# Minibinder designs against a Cylas formicarius fatty acid-binding protein

The target was probable fatty acid-binding protein isoform X1 from Cylas formicarius.

Target sequence: MSLDGIFGKRYKCVGSDNFDEYLKAIGLNFVQRKMASTILPSIMLCKNGDEYILSTHTPVKTVAFAFKPGVEFEHEALDGRNVTAVVHVEANTLREVQTDTDGRVVDIERIFTEDEMRMEIRTGDVTARRVFK

Starting binder sequence: MKRRVFVEYSDSKEILSFIVKLIIKFAKVVYDDGGAVNEDDIRDFIRVILKLLEIVKDNERRRQ

A model of the two together, with the target as the first chain:
């Protein structure tokens, strides 16, 4: 399985598991977590030459970032924290590692198929999962 | 100058619709978990709503 059939497809979040615990782990308070859980984002992956562009659409904004596989880059997380990230691409899977300025590491795995994208998010002992269709 | 991150805010109509959903969600939280909701939670919710309304105001200012 590769990414060739999935570029430009929009995947909408339809379910999550343990996401509140992940949000706690990254420091969101009660209201922030309840409001964040109200957002069901859509994502789209595109390729432009040797770069990938990952777009996340929410009711408030669309955020996109460009990356080359294996090349470190910086971007601002939604909560305002600056992170250094690297994304590796294997077949139909994106594996992202984020490190913030406090040294917290977040691992994000995205597995794309024609019908869905499955996301696994890990930080410390917390694992959360989301499904996009 | 090369940009690694691009941000585009939704239009005012979409953001206002989302604000309504947030109000309904918060009302449900109060109804279901009223004992867990305190004054700080209410203030935090108001701050979220005000921040979103500020984005709407900025969007309308940019539209002629």

All structures and binding outcomes here were computed from models of the complex, and none was measured.

Design 1. Changing the starting binder by E14I, D44E and L52E gave a predicted loss. Binder E14, in the first helix, had rested against target P59, and binder L52, in the second, against target V60; their replacements only grazed these loop residues. Binder E44 stayed on target V31 but lacked the hydrogen bond to target N29. New contacts from binder I15 to target V60 and binder V37 to target F30 did not compensate. A charge beside the nonpolar V60 was a plausible cost, though L52E was not tested alone. The starting binder remained the parent.

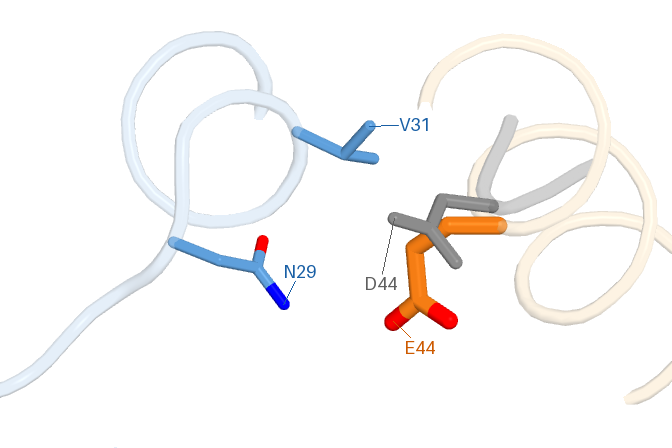
Binder change D44E beside target N29 and V31, with the old side chain gray, the new one orange and target residues blue. Each close-up shows one of several predicted models, with close polar atoms joined by dashes; the discussion ignores those that don't recur across predictions.

Design 2. V56A was predicted to be harmful. Neither valine nor alanine at this second-helix position kept a consistent contact with the target, so direct contacts did not explain the result. Binder F45 did lose its packing against target M35, which suggested that the valine might help position the helix.

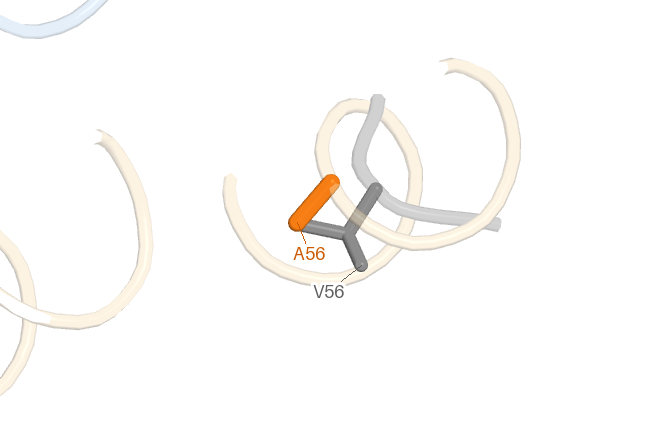
Binder change V56A, with no target residue near enough to be drawn.

Design 3. Y9V, E14D and F18E together produced a large predicted loss. Binder F18, in the first helix, had covered target I39, P59 and V60, whereas glutamate reached only P59. The shorter binder V9 drew back from target V60 and K61, as did binder D14 from target P59. Replacing an aromatic ring with a carboxylate on a hydrophobic patch seemed a likely cost, but its share was not isolated.

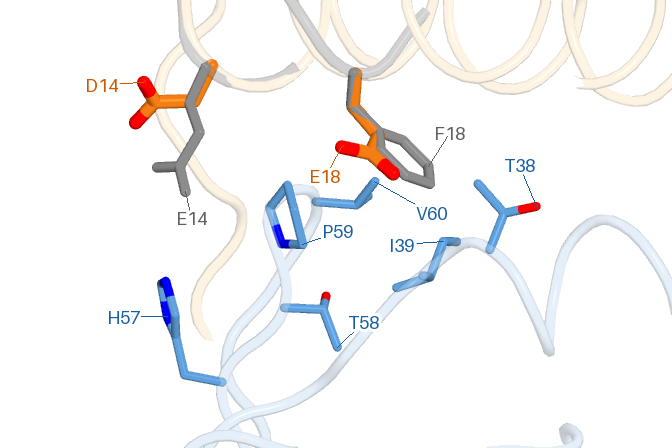
Binder changes F18E and E14D with target T38, I39, H57, T58, P59 and V60.

Design 4. Y9V alone was predicted to be harmless, though it offered no advantage and was not kept. The tyrosine on the binder's strand had lain against target V60 and K61, which valine scarcely reached. Binder F18 picked up target T38, while binder D44 lost its hydrogen bond to target N29 and binder F45 left target M35. The loss in design 3 therefore probably depended on one or both of its other changes.

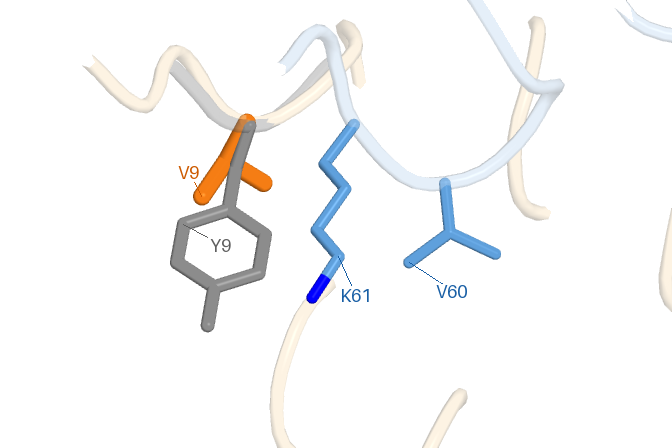
Binder change Y9V next to target V60 and K61.

Design 5. A large predicted loss followed S10D, F18Y and D41A. In the parent, binder loop residue S10 had hydrogen bonded to the backbone of target P59, V60 and K61, binder F18 had packed on the same loop, and binder D41 had touched target F30. The new binder could not be placed reliably, so its contacts could not be read. Aspartate lacks serine's hydroxyl donor and might have disrupted the backbone bonds, but any of the three changes could have contributed.

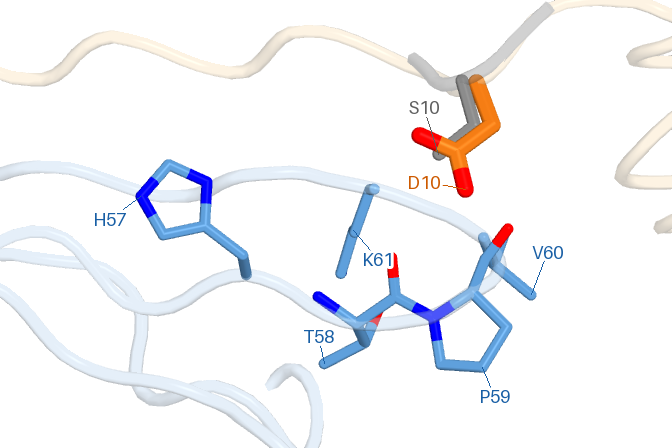
Binder change S10D with the target stretch from H57 to K61.

Design 6. E8L left predicted binding about the same and was not carried forward. Both residues made the same main-chain hydrogen bond from the binder's strand to target T62. Such pairing does not use the side chain, which probably explained the tolerance. Binder M1 also settled against target E72, F73 and E74, without evident benefit.

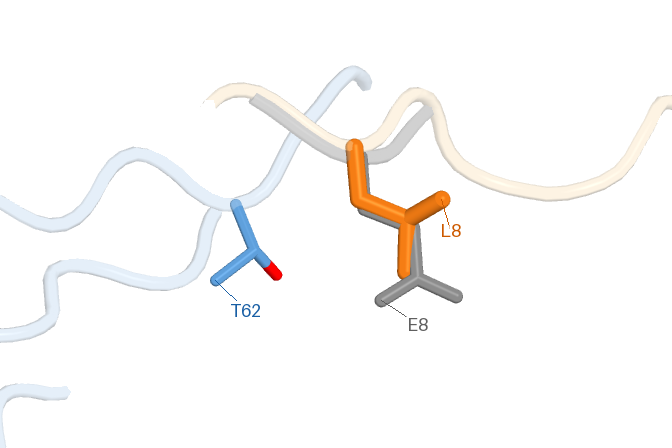
Binder change E8L opposite target T62.

Design 7. F6Y was predicted to be neutral, and the parent stayed as it was. This binder loop position, just before the strand, hydrogen bonded backbone to backbone with target A64 in both designs. The added hydroxyl found no partner on the target.

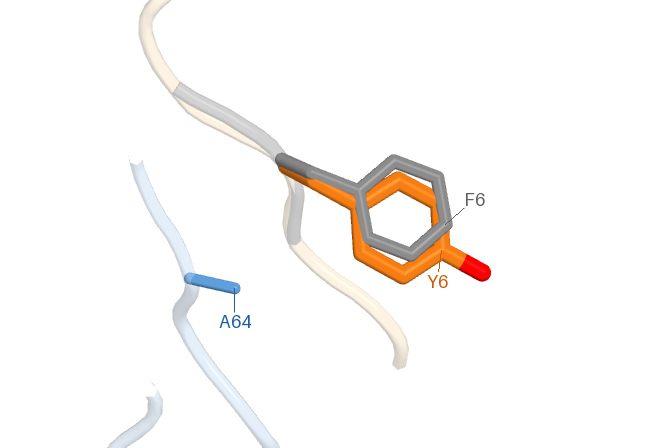
Binder change F6Y opposite target A64.

Design 8. D44E on its own brought neither a predicted gain nor a loss, and was set aside. As in design 1, the longer acid on the second helix packed against target V31 and gave up the hydrogen bond to target N29. Binder F18 gained contact with target T38. The N29 bond thus appeared dispensable, pointing to E14I, L52E or the combination as the problem in design 1.

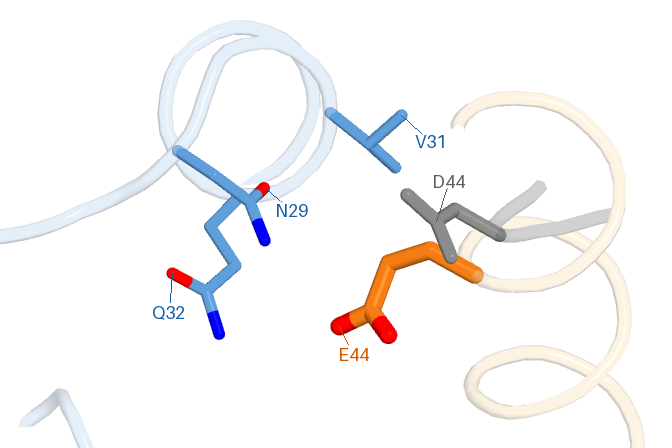
Binder change D44E with target N29, V31 and Q32.

Design 9. R4K, F18L and F26L were together predicted to be very harmful. Binder loop residue R4 had formed a salt bridge with target E51 and a backbone hydrogen bond with target A66, and lysine kept neither. Binder L18 held target I39 and P59 but no longer V60. Binder L26 packed more closely on target V31, and binder A36 and V37 met target F30, but binder V5, D41 and D44 came off target H75, F30 and V31, respectively. Like designs 3 and 5, this one replaced F18, which implicated the phenylalanine without proving it responsible.

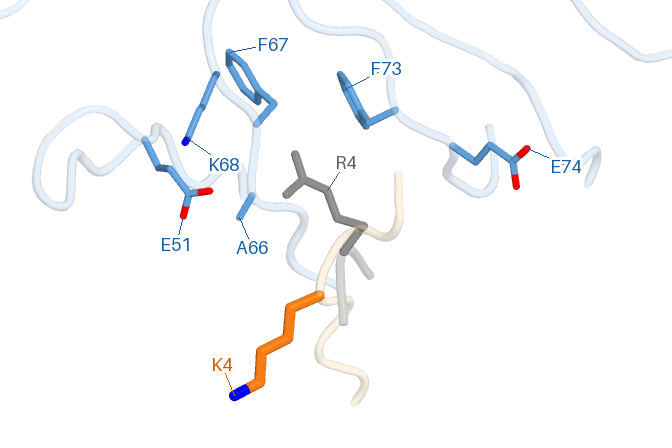
Binder change R4K with target E51, A66, F67, K68, F73 and E74.

Design 10. Combining V5P, S10T and D41E led to a predicted loss. Binder P5 left target H75, and the adjacent binder R4 lost its backbone bond to target A66, perhaps because proline constrained the loop. Binder T10 still bonded to the backbone of target P59 and V60, but not K61, and it packed on P59 while binder E14 ceased to. Binder E41 met target N29 and V31 and hydrogen bonded to the backbone of target F30. The outcome could not be assigned to any one change.

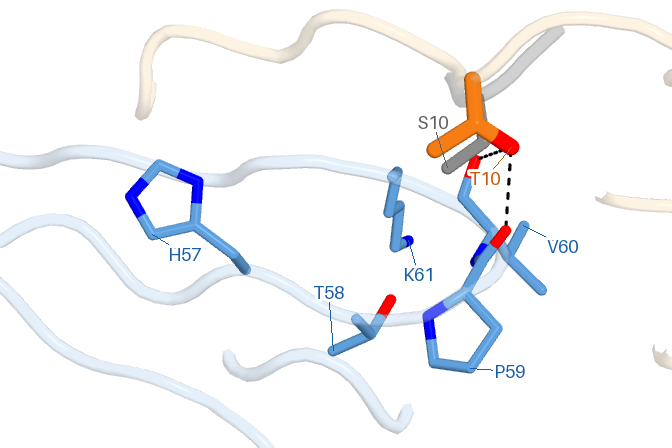
Binder change S10T with target H57, T58, P59, V60 and K61.

Design 11. V48I gave a predicted gain, and this design became the parent. Valine at this second-helix position had made no lasting contact with the target, whereas isoleucine reached Q32 and M35 on a target helix. Binder K25 also came to rest on target M35 and T38. The extra carbon probably filled a gap beside the methionine while preserving a branched, nonpolar side chain.

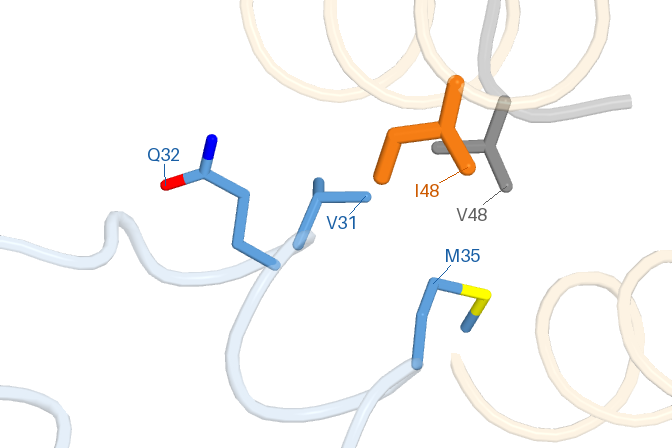
Binder change V48I with target V31, Q32 and M35.

Design 12. V29S, made on the new parent, was predicted to be harmful. Binder V29, in the first helix, had packed against target F30 and K34; serine exchanged this for a hydrogen bond to K34. Binder K25 and F26 both left target M35, and binder D41 left target V31. Further hydrogen bonds appeared, from binder S10 to the backbone of target T58 and K61 and from binder E14 to target H57. The lost packing apparently mattered more than the added polar contacts.

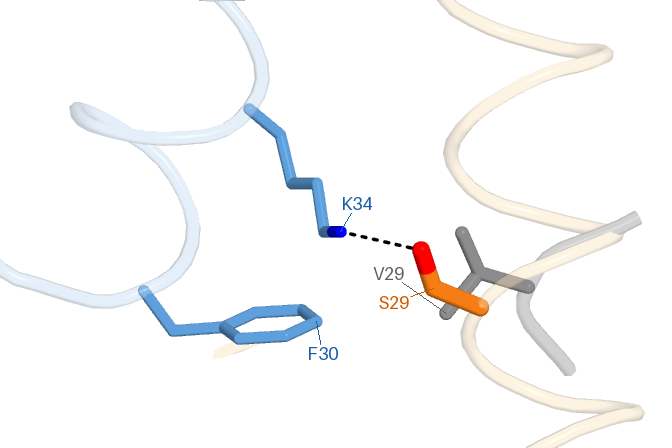
Binder change V29S beside target F30 and K34.

Design 13. F6Y, F26R and V37Y resulted in a predicted loss. Binder Y6 retained the backbone bond to target A64. Binder F26, in the first helix, had lain on target M35, but arginine only brushed target F30, and binder loop position 37 lost its faint contact with F30. Binder K25 and F45 also left M35, and binder V29 left target K34. Additions elsewhere, including a salt bridge from binder R3 to target E76, did not offset this. Since F6Y had been neutral on the earlier parent, the other two changes were the likelier causes.

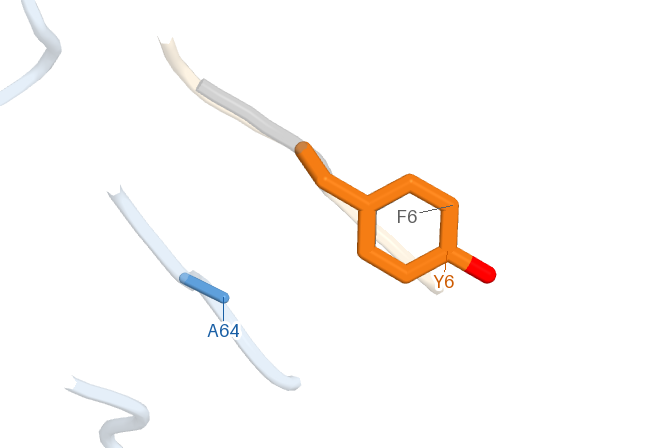
Binder change F6Y shown with target A64.

Design 14. F6G was predicted to be harmless but no better, so the parent was retained. Glycine preserved the main-chain hydrogen bond to target A64, although binder R4 lost its bond to target A66 and binder V5 moved off target H75. Together with design 7, this suggested that binder position 6 contributed mainly through its backbone.

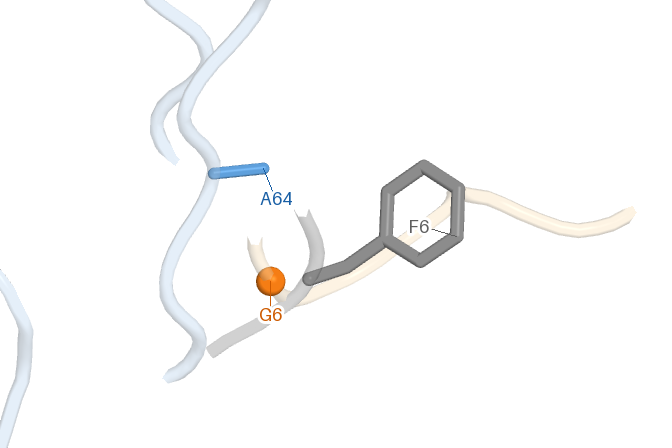
Binder change F6G opposite target A64.

Design 15. A predicted loss came with K25L, D33S and D41E. In the first helix, binder K25 had spanned target M35 and T38, while leucine shifted to target K34 and M35. Binder loop position 33 lost a marginal contact with target F30, and binder E41 packed on target V31 as aspartate had. Binder F26 and D44 separated from target M35 and V31, respectively. Poorer coverage of this target helix was a possible cause, though the changes were not separated.

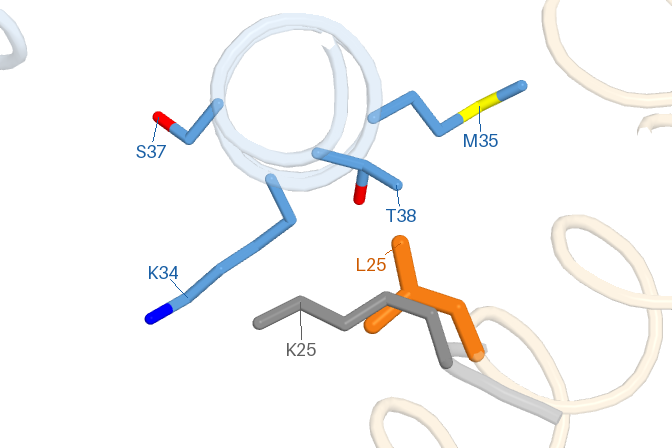
Binder change K25L with target K34, M35, S37 and T38.

Design 16. F6G, L22Q and V29L were together predicted to be helpful, and all three were kept. Binder L22, in the first helix, had packed on target M35 and T38; glutamine stayed against M35 and hydrogen bonded to T38. Binder L29 kept target F30 but not K34, and binder G6 kept the backbone bond to target A64. Nearby, binder R3 met target I53 and binder V5 moved from target H75 to F65 and A66, while binder R4 lost its bond to A66 and binder V7 left target V63. Glutamine plausibly suited a site where a methionine adjoins a polar threonine. F6G alone had been neutral, but the gain could not be divided among L22Q, V29L and the combination.

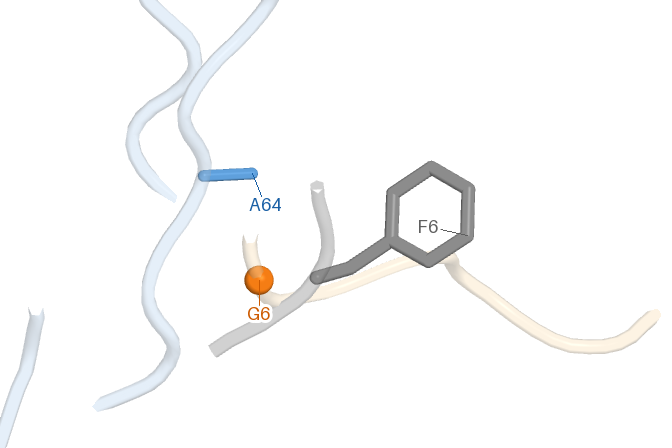
Binder change F6G shown with target A64.

Design 16 was the best overall, a predicted gain over the start with a confidently modelled interface. It carried F6G, L22Q, V29L and V48I.

Final binder sequence: MKRRVGVEYSDSKEILSFIVKQIIKFAKLVYDDGGAVNEDDIRDFIRIILKLLEIVKDNERRRQ

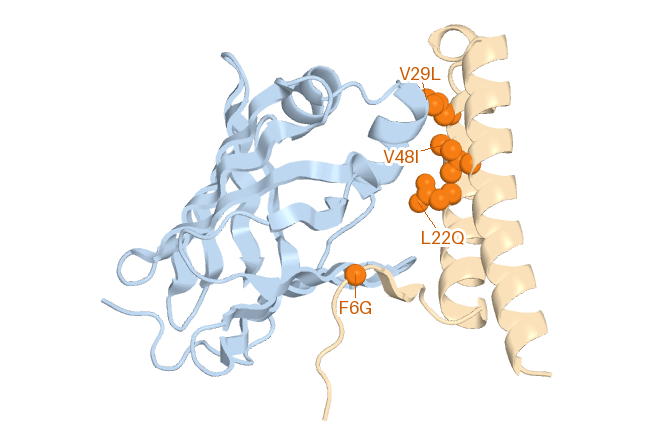
The whole final complex, with the target pale blue, the binder pale orange and side chains that differ from the start as orange spheres.

The predictions favored a binder that held two neighboring parts of this target. The first was the target's loop and strand from P59 to A66. Binder positions 6 and 8 paired with target A64 and T62 through the backbone and tolerated quite different side chains, and binder Y9 could shrink to valine. At the loop, the favored arrangement was a small hydroxyl donor at binder position 10, phenylalanine at 18 across target I39, P59 and V60, and leucine at 52 on V60. Every design that replaced one of these three was a predicted loss, and a large one whenever F18 was involved, though other changes were always present.

The second was the target's helix from F30 to T38, where the predictions mostly favored nonpolar packing: binder F45 on target V31 and M35, isoleucine at binder position 48 reaching M35, and valine or leucine at binder position 29 on target F30. Binder Q22 and K25 met target T38, the glutamine through a hydrogen bond, and binder position 44 accepted either acid. The predictions argued against serine at binder position 29 and against trimming binder V56 to alanine, even without a direct contact there. Less certainly, they disfavored acids facing the target's hydrophobic loop and arginine in place of binder F26. Extra hydrogen bonds or a salt bridge did not rescue designs that gave up several packing contacts around target M35.